Engineer: The target is ribosome-binding factor A from Gammaproteobacteria: MNKIEDLLHKEIANIFVTRIDNQDIKNNVTITDIKVSKDIRSAIVYFTTLQNNYKKIELSINALKSTIKFYLSKNVHLKRIPDLKFIHDDTVLKGQRINKLLDSLK

The starting binder is a nanobody: QVQLVESGGGLVRPGGSLRLSCAASGSISSMILVGWYRQAPGKQRELVARIGRYGNTDYADSVKGRFTISRDNAKNAVYLQMNSLKPEDTAVYYCNARPRRYGGEEYWGQGTQVTVSS

Predicted structure:
Amino acid sequence: MNKIEDLLHKEIANIFVTRIDNQDIKNNVTITDIKVSKDIRSAIVYFTTLQNNYKKIELSINALKSTIKFYLSKNVHLKRIPDLKFIHDDTVLKGQRINKLLDSLK
Amino acid sequence: QVQLVESGGGLVRPGGSLRLSCAASGSISSMILVGWYRQAPGKQRELVARIGRYGNTDYADSVKGRFTISRDNAKNAVYLQMNSLKPEDTAVYYCNARPRRYGGEEYWGQGTQVTVSS
Repeated sequence: MNKIEDLLHKEIANIFVTRIDNQDIKNNVTITDIKVSKDIRSAIVYFTTLQNNYKKIELSINALKSTIKFYLSKNVHLKRIPDLKFIHDDTVLKGQRINKLLDSLK
Repeated sequence: QVQLVESGGGLVRPGGSLRLSCAASGSISSMILVGWYRQAPGKQRELVARIGRYGNTDYADSVKGRFTISRDNAKNAVYLQMNSLKPEDTAVYYCNARPRRYGGEEYWGQGTQVTVSS
């Protein structure tokens, strides 16, 4: 499972650099993690951005998920290419800030 | 456990350049995200630049076009080339590495001082 996740991470990052024409996405998005289901039917792709409008960026990336899956199928030789869902990765940074604030109020 | 050591900081006049280096005691190639943060006196630590395992880069708007991050996995190092330095770039610069996204420990360096003043 980790080998498939590493492969998909590498190839999706490459697709963002080589195939995505939208400069706001291409130059402002970093893929941080990929979680693939046990049956390899679905994958959650976590990304981060410095842009304040991360919800708009998330929507834009997910509108491209079928295009990204197509290029992925051309670049990798897996039995199955999972369906992709892109989710903004704010859990570590936001969670750390929020947890620190909550701890200080206790 | 990975230790990070920054170097290359110093005093430079406005418009000058500095190259920061971050040497890691362990393998940096497995790090998902490595980057540079900075903290000016009385301010919160802020992200300056970061680079993913496979080369994607992000920059704070205030440094775009002036700063360049790179990583050299063979040398176990991360670099920040800082050009066209301004007084507002004055801060302690910290190297950061993240080996896992949701369960792993972040590693921080001790920091290197960058001062931009005439």

What does the site look like?

Analyst: It spans target helix residues such as D6, H9, K10, A13, T91 and V92, strand residues including T30 to D33, and loop residues N27 to V29, L50 and Q51. Numbering is sequential along each chain, not by an antibody scheme. All structures and binding effects here are computed, not measured.

Engineer: The starting design has no reliable pose, so there are no contacts to go on. Is Y54→M/D58→M, in the binder's CDR2, an improvement?

Analyst: No, it's a predicted step backward. The pose stays uncertain, so contacts can't explain why.

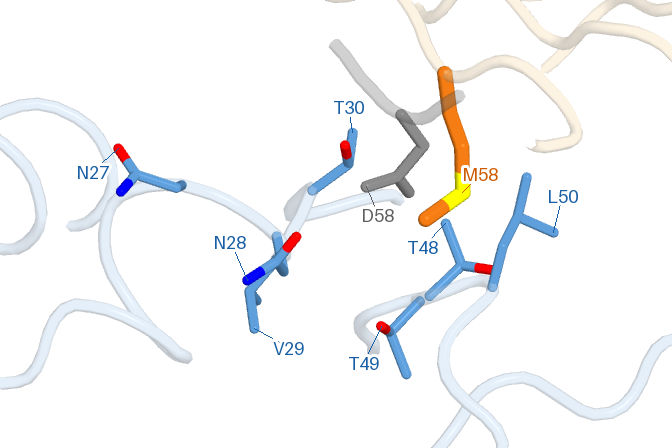
D58→M near target N27 to T30 and L50, with the old side chain gray, the new one orange and target residues blue. Each close-up shows one of several predicted models, with close polar atoms joined by dashes; the description keeps to bonds found in a majority of the models.

Engineer: Is R53→K/Y54→P, also in CDR2, an upgrade or a downgrade?

Analyst: A predicted downgrade, again without a dependable pose. Proline restricts the backbone, but neither substitution can be singled out.

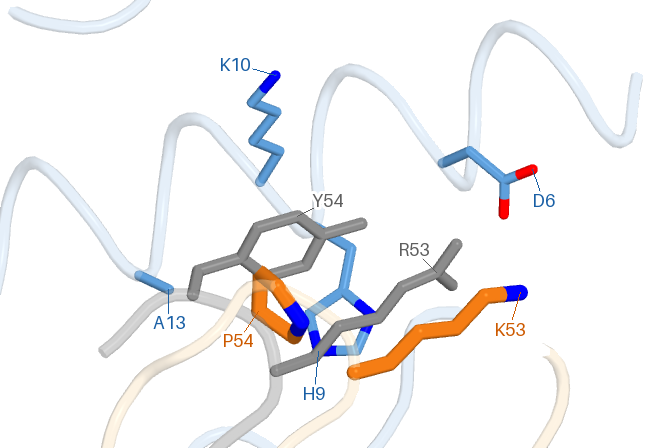
R53→K/Y54→P near target D6, H9, K10 and A13.

Engineer: Does Y54→Q alone make a better binder?

Analyst: No, a poorer one in the prediction. The pose is unresolved, though the result hints that the aromatic ring is useful.

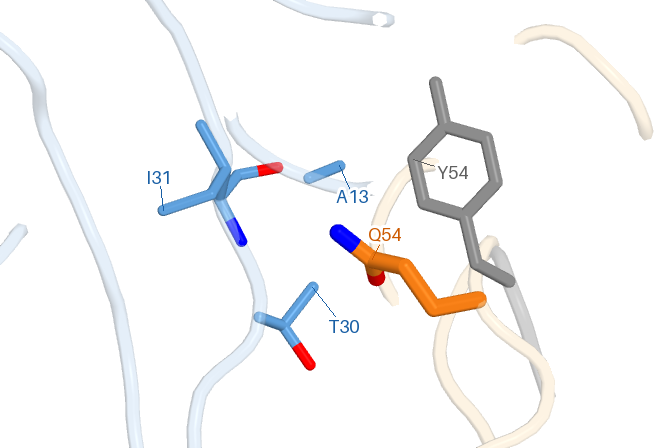
Y54→Q near target A13, T30 and I31, with the old binder overlaid on the new pose.

Engineer: Does L33→I, in CDR1, do anything to binding?

Analyst: Yes, it weakens predicted binding. It only moves a branch in the side chain, and no trustworthy pose shows why that matters.

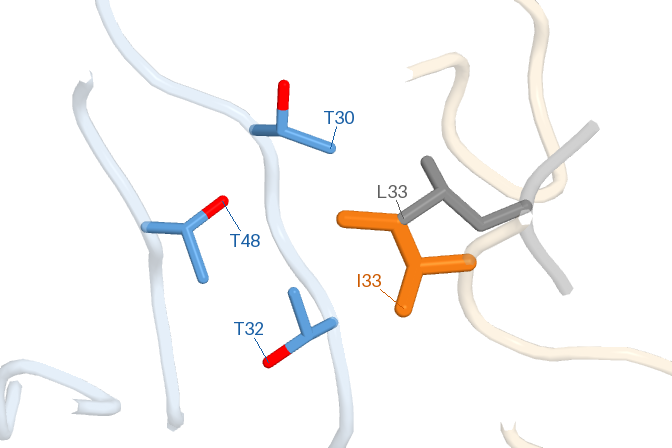
L33→I near target T30, T32 and T48.

Engineer: With D58→Y/Y102→I, spanning CDR2 and CDR3, does the binder hold on as well as before?

Analyst: No, it's predicted to hold on less well. Its placement remains uncertain, and the starting design stays the best so far.

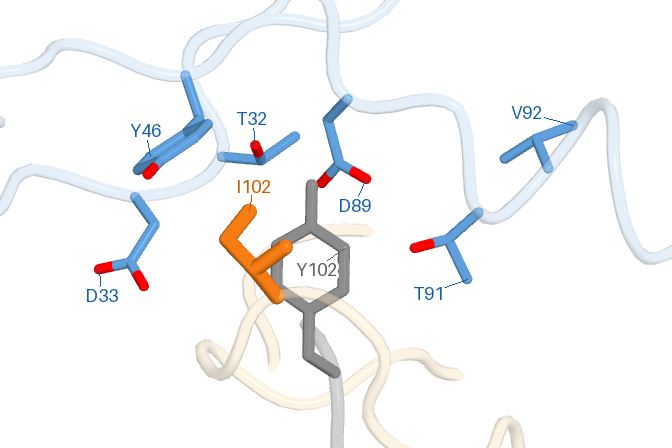
Y102→I near target D33, Y46, D89 and T91.

Engineer: Determine whether binding rises after T57→A in CDR2.

Analyst: Yes, predicted binding rises, and this is carried forward. A pose emerges with A57 just grazing target N27 to T30. A smaller side chain may let the loop settle against that stretch.

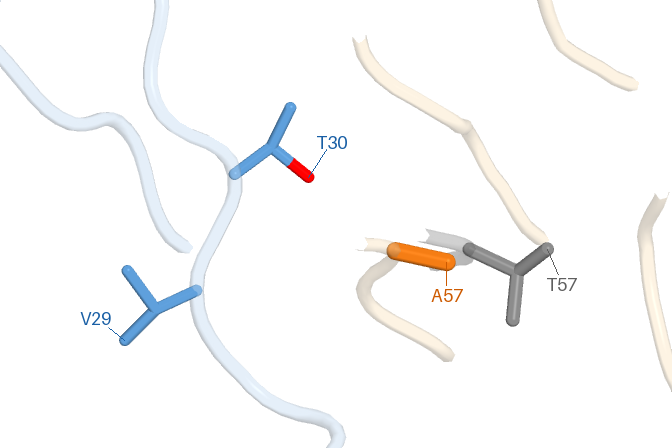
T57→A near target V29 and T30.

Engineer: Is A57→L, at that lightly touching position, an improvement over the best design so far?

Analyst: No, it's a predicted step backward, and the pose becomes unreliable. Alanine beats both threonine and leucine, suggesting there is little room here.

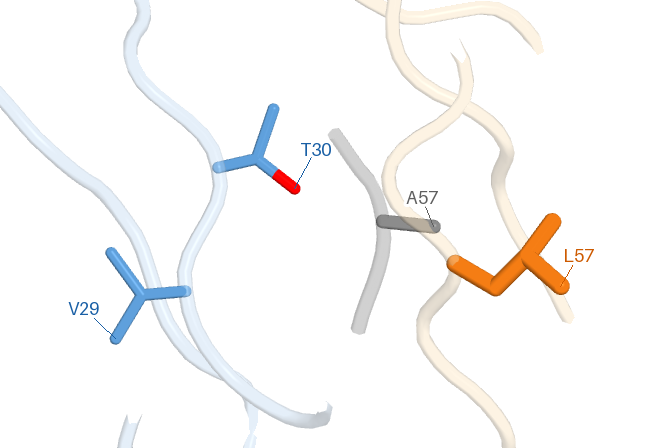
A57→L near target V29 and T30.

Engineer: Binder N56 rests against target A13 and T30 and hydrogen-bonds to the backbone of V29 and I31. Is N56→S an upgrade or a downgrade?

Analyst: A large predicted upgrade, and it is kept. S56 retains those contacts except the V29 bond, while binder Y102 gains contact with target T91. The shorter side chain probably fits more snugly while still reaching I31.

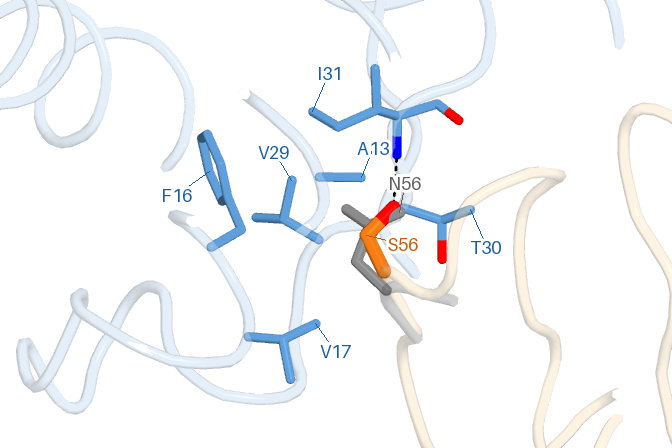
N56→S near target A13, V29, T30 and I31.

Engineer: Binder D58 lies against target N28 and V29 and hydrogen-bonds to T30 and the L50 backbone. Does D58→L make a better binder?

Analyst: No, a far poorer one in the prediction, with no credible pose. Leucine is similar in shape but cannot hydrogen-bond through its side chain, which this spot seems to need.

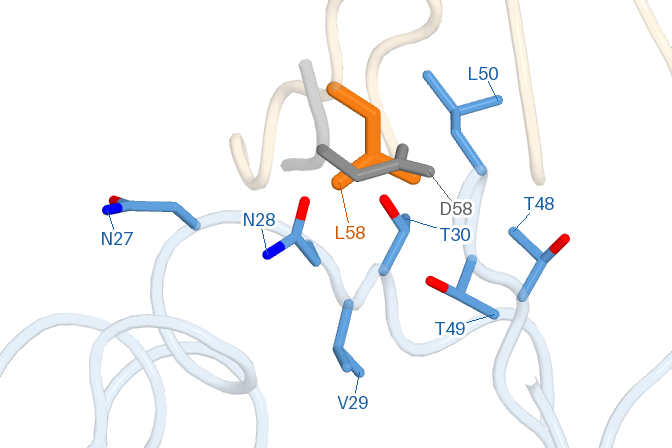
D58→L near target N28, V29, T30 and L50.

Engineer: Binder R50, in CDR2, touches target T48 and hydrogen-bonds to it and the T49 backbone. R101, in CDR3, forms salt bridges with target D33 and D89 and contacts Y46 and T91. Does R50→T/R101→N do anything?

Analyst: Yes, it weakens predicted binding. T50 bonds to target T30, but binder D58 loses a bond there, Y102 leaves T91, and N101 makes no lasting contact. Binder R100 picks up target D33, close to the like-charged K35. That apparently doesn't replace what both arginines supplied.

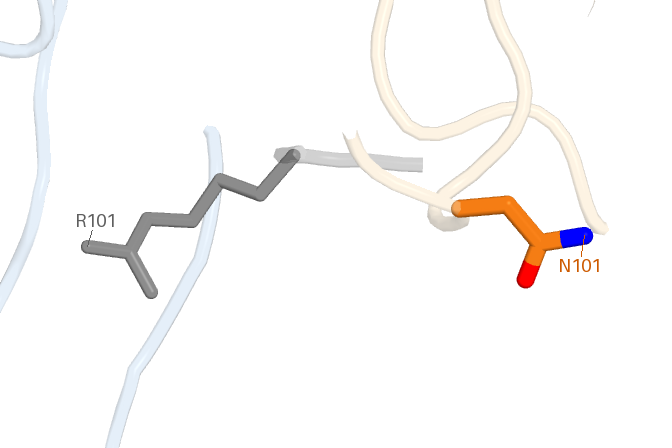
R101→N, with the old binder overlaid on the new pose and no target residue near enough to draw.

Engineer: Take R50→F/D58→P, replacing the binder's hydrogen-bonding side chains at target T48 and T30. Does it hold on as well?

Analyst: No, far less well, by the prediction. The pose shifts: F50 lies against target T30, T48, L50 and V92, and P58 against N28, T30 and L50, neither hydrogen-bonding. Binder S56 and Y59 lose their bonds to target I31 and N27. New nonpolar contact seems a poor trade for that network.

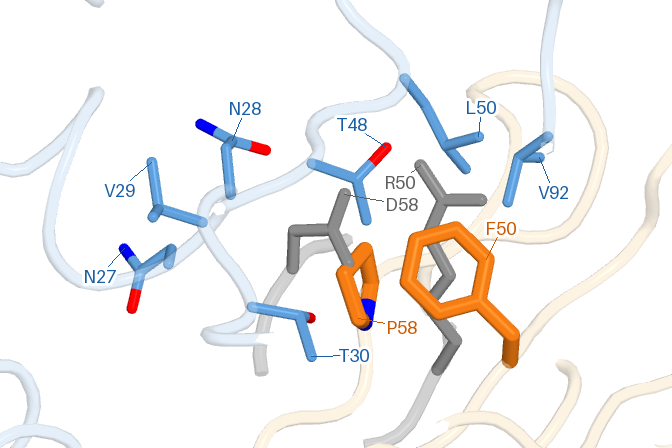
R50→F/D58→P near target N28, T30, T48, L50 and V92.

Engineer: Binder R53 has no consistent target contact. Determine whether binding rises after R53→L.

Analyst: No, predicted binding falls. L53 reaches target H9, but binder R101 loses its packing against target D33. The arginine may help indirectly, though the contacts don't settle it.

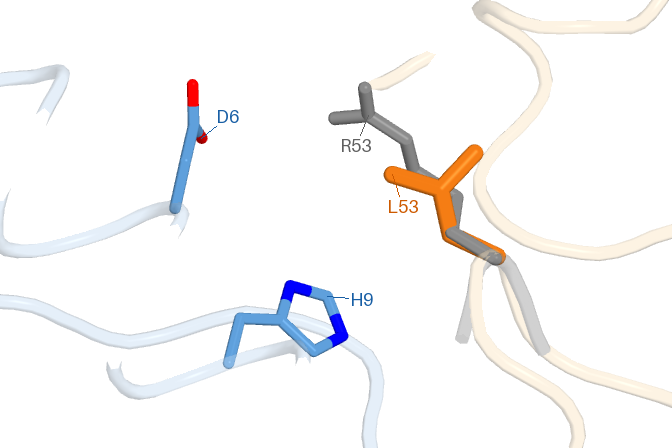
R53→L near target D6 and H9.

Engineer: Binder Y54 leans on target H9 and K10. Is Y54→I an improvement?

Analyst: No, it's a large predicted step backward, and the pose is no longer dependable. Every replacement so far removes the ring and loses, so a flat aromatic face probably suits this helix surface.

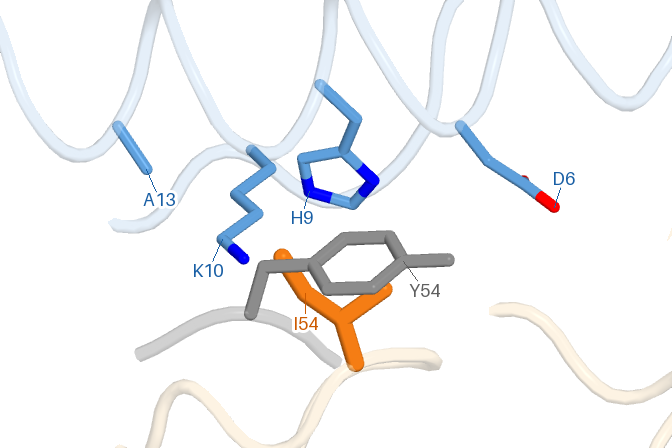
Y54→I near target D6, H9, K10 and A13.

Engineer: Binder I32, in CDR1, only brushes target T32, and D58 bonds to target T30 and L50. Is I32→W/D58→S an upgrade or a downgrade?

Analyst: A predicted upgrade, and both are carried forward. W32 rests on target H9 and hydrogen-bonds to the T32 backbone. S58 keeps the T30 bonds but not the L50 bond. Binder S56 gains a backbone bond to T30, while R50 loses its packing on T48. Tryptophan plausibly bridges helix and strand, but the credit can't be divided.

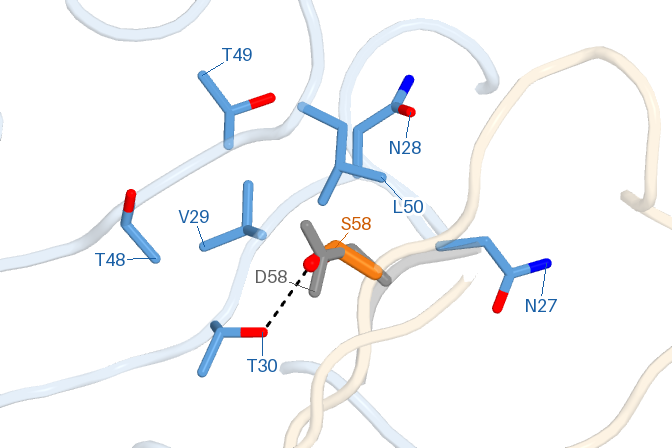
D58→S near target N28, V29, T30 and L50.

Engineer: Binder Y59 touches target N27, and their backbones hydrogen-bond. Does Y59→R make a better binder?

Analyst: No, they're predicted to be on par, so tyrosine stays. R59 makes the same contacts, probably because the bond depends on the backbone.

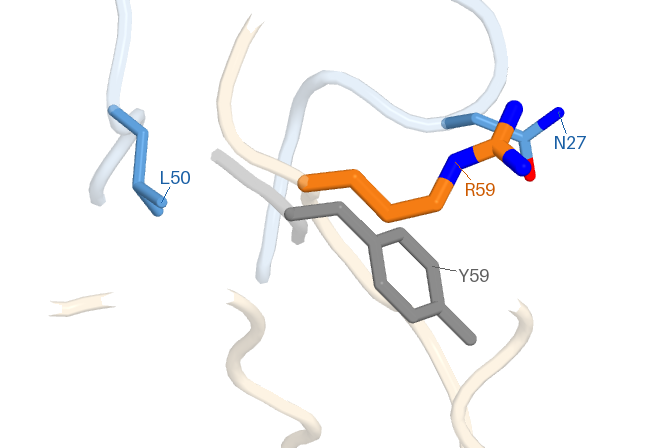
Y59→R near target N27 and L50.

Engineer: Binder S56 touches target A13 and bonds to T30 and the I31 backbone. Does S56→G do anything?

Analyst: Yes, it weakens predicted binding. Only the backbone bond to T30 remains, and binder R50 and S58 lose theirs, even as R100 gains salt bridges to target D6 and D33. Beside the asparagine result, this suggests the spot wants a small side chain that can hydrogen-bond.

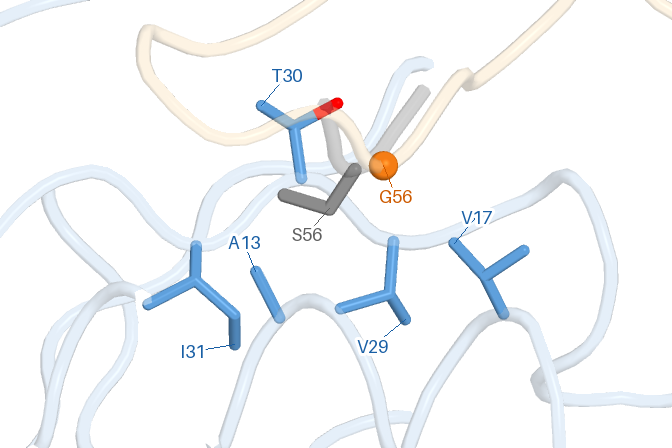
S56→G near target A13, V29, T30 and I31.

Engineer: Binder S58 lies against target N28 and V29 and bonds to T30, while E106, in CDR3, has no steady contact. Does S58→T/E106→R hold on as well?

Analyst: No, it's predicted to hold on far less well. T58 still bonds to T30 but trades V29 for L50. R106 skims the target helix from V92 to N99, and the D33 salt bridge passes from binder R101 to R100. Threonine's methyl may crowd the site, or the charge reversal may be responsible.

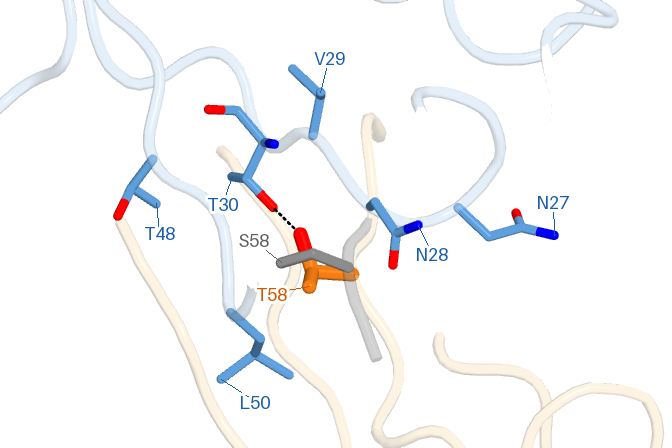
S58→T near target N28, V29, T30 and L50.

Engineer: At the same two positions, determine whether binding rises after S58→N/E106→D.

Analyst: No, predicted binding falls sharply. N58 keeps the T30 bonds and adds one to the target T48 backbone, but also trades V29 for L50. Binder R50 loses its backbone bond to T30, and S56 leaves A13. D106 keeps its charge and makes no steady contact, so suspicion falls on position 58, without proof.

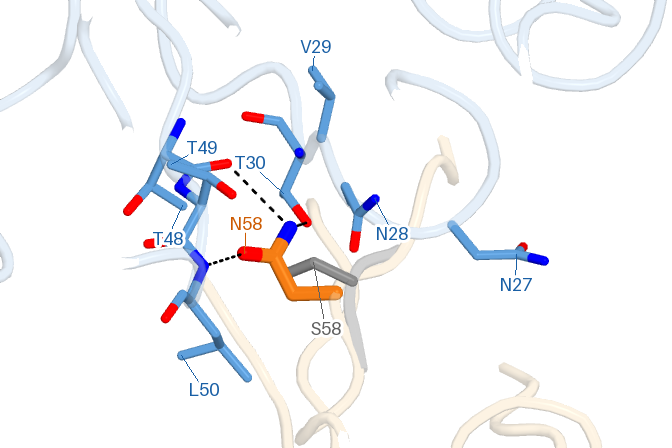
S58→N near target N28, T30, T48 and L50.

Engineer: Binder Y59 pairs with target N27, and G103, in CDR3, has no stable contact. Is Y59→F/G103→N an improvement?

Analyst: Yes, a predicted improvement, and both are kept. F59 preserves the N27 contacts, and N103 has no steady partner. Binder R100 gains salt bridges to target D6 and D33 as R101 lets go of D33. CDR3 may be rearranging, but those bridges also appear with S56→G, so they aren't a full explanation.

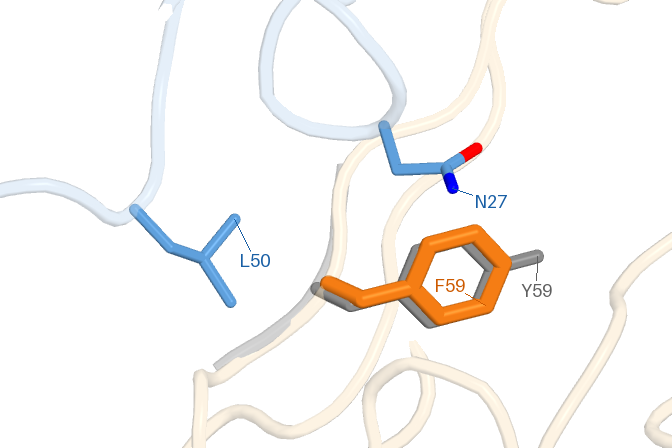
Y59→F near target N27 and L50.

Engineer: Which design is best overall?

Analyst: That last one, carrying I32→W/N56→S/T57→A/D58→S/Y59→F/G103→N. It has a confident modelled interface and is predicted to bind far better than the start: QVQLVESGGGLVRPGGSLRLSCAASGSISSMWLVGWYRQAPGKQRELVARIGRYGSASFADSVKGRFTISRDNAKNAVYLQMNSLKPEDTAVYYCNARPRRYNGEEYWGQGTQVTVSS

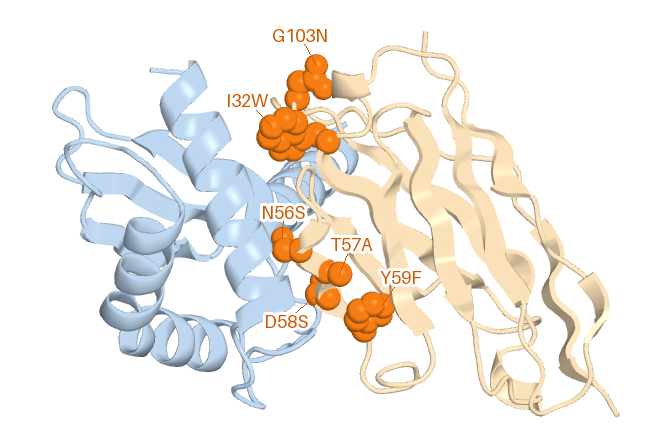
The whole final complex, with the target pale blue, the binder pale orange and the side chains that differ from the start as orange spheres.

Engineer: What does this target want from a binder?

Analyst: The predictions favor a CDR2 fitted closely along target N27 to I31: serine at binder 56, alanine at 57, and a hydrogen-bonding side chain at 58, serine in the best design. Binder R50 also holds target T30, while position 59 pairs through its backbone and tolerates different side chains.

They favor aromatic Y54 and W32 against target H9, with binder L33 on target T32. In CDR3, R100 meets acidic target D6 and D33, while R98 and Y102 cover target V92 and T91. Framework L47, D61 and K64 add contacts with target L50, Q51 and N28.

They disfavor bulk at binder 57, glycine at 56, nonpolar residues at 58, removing the ring at 54, and even L33→I or R53→L. Threonine and asparagine at 58 are suspect, though seen only in pairs. Above all, a new contact tends not to pay when it disturbs the hydrogen bonds around target T30.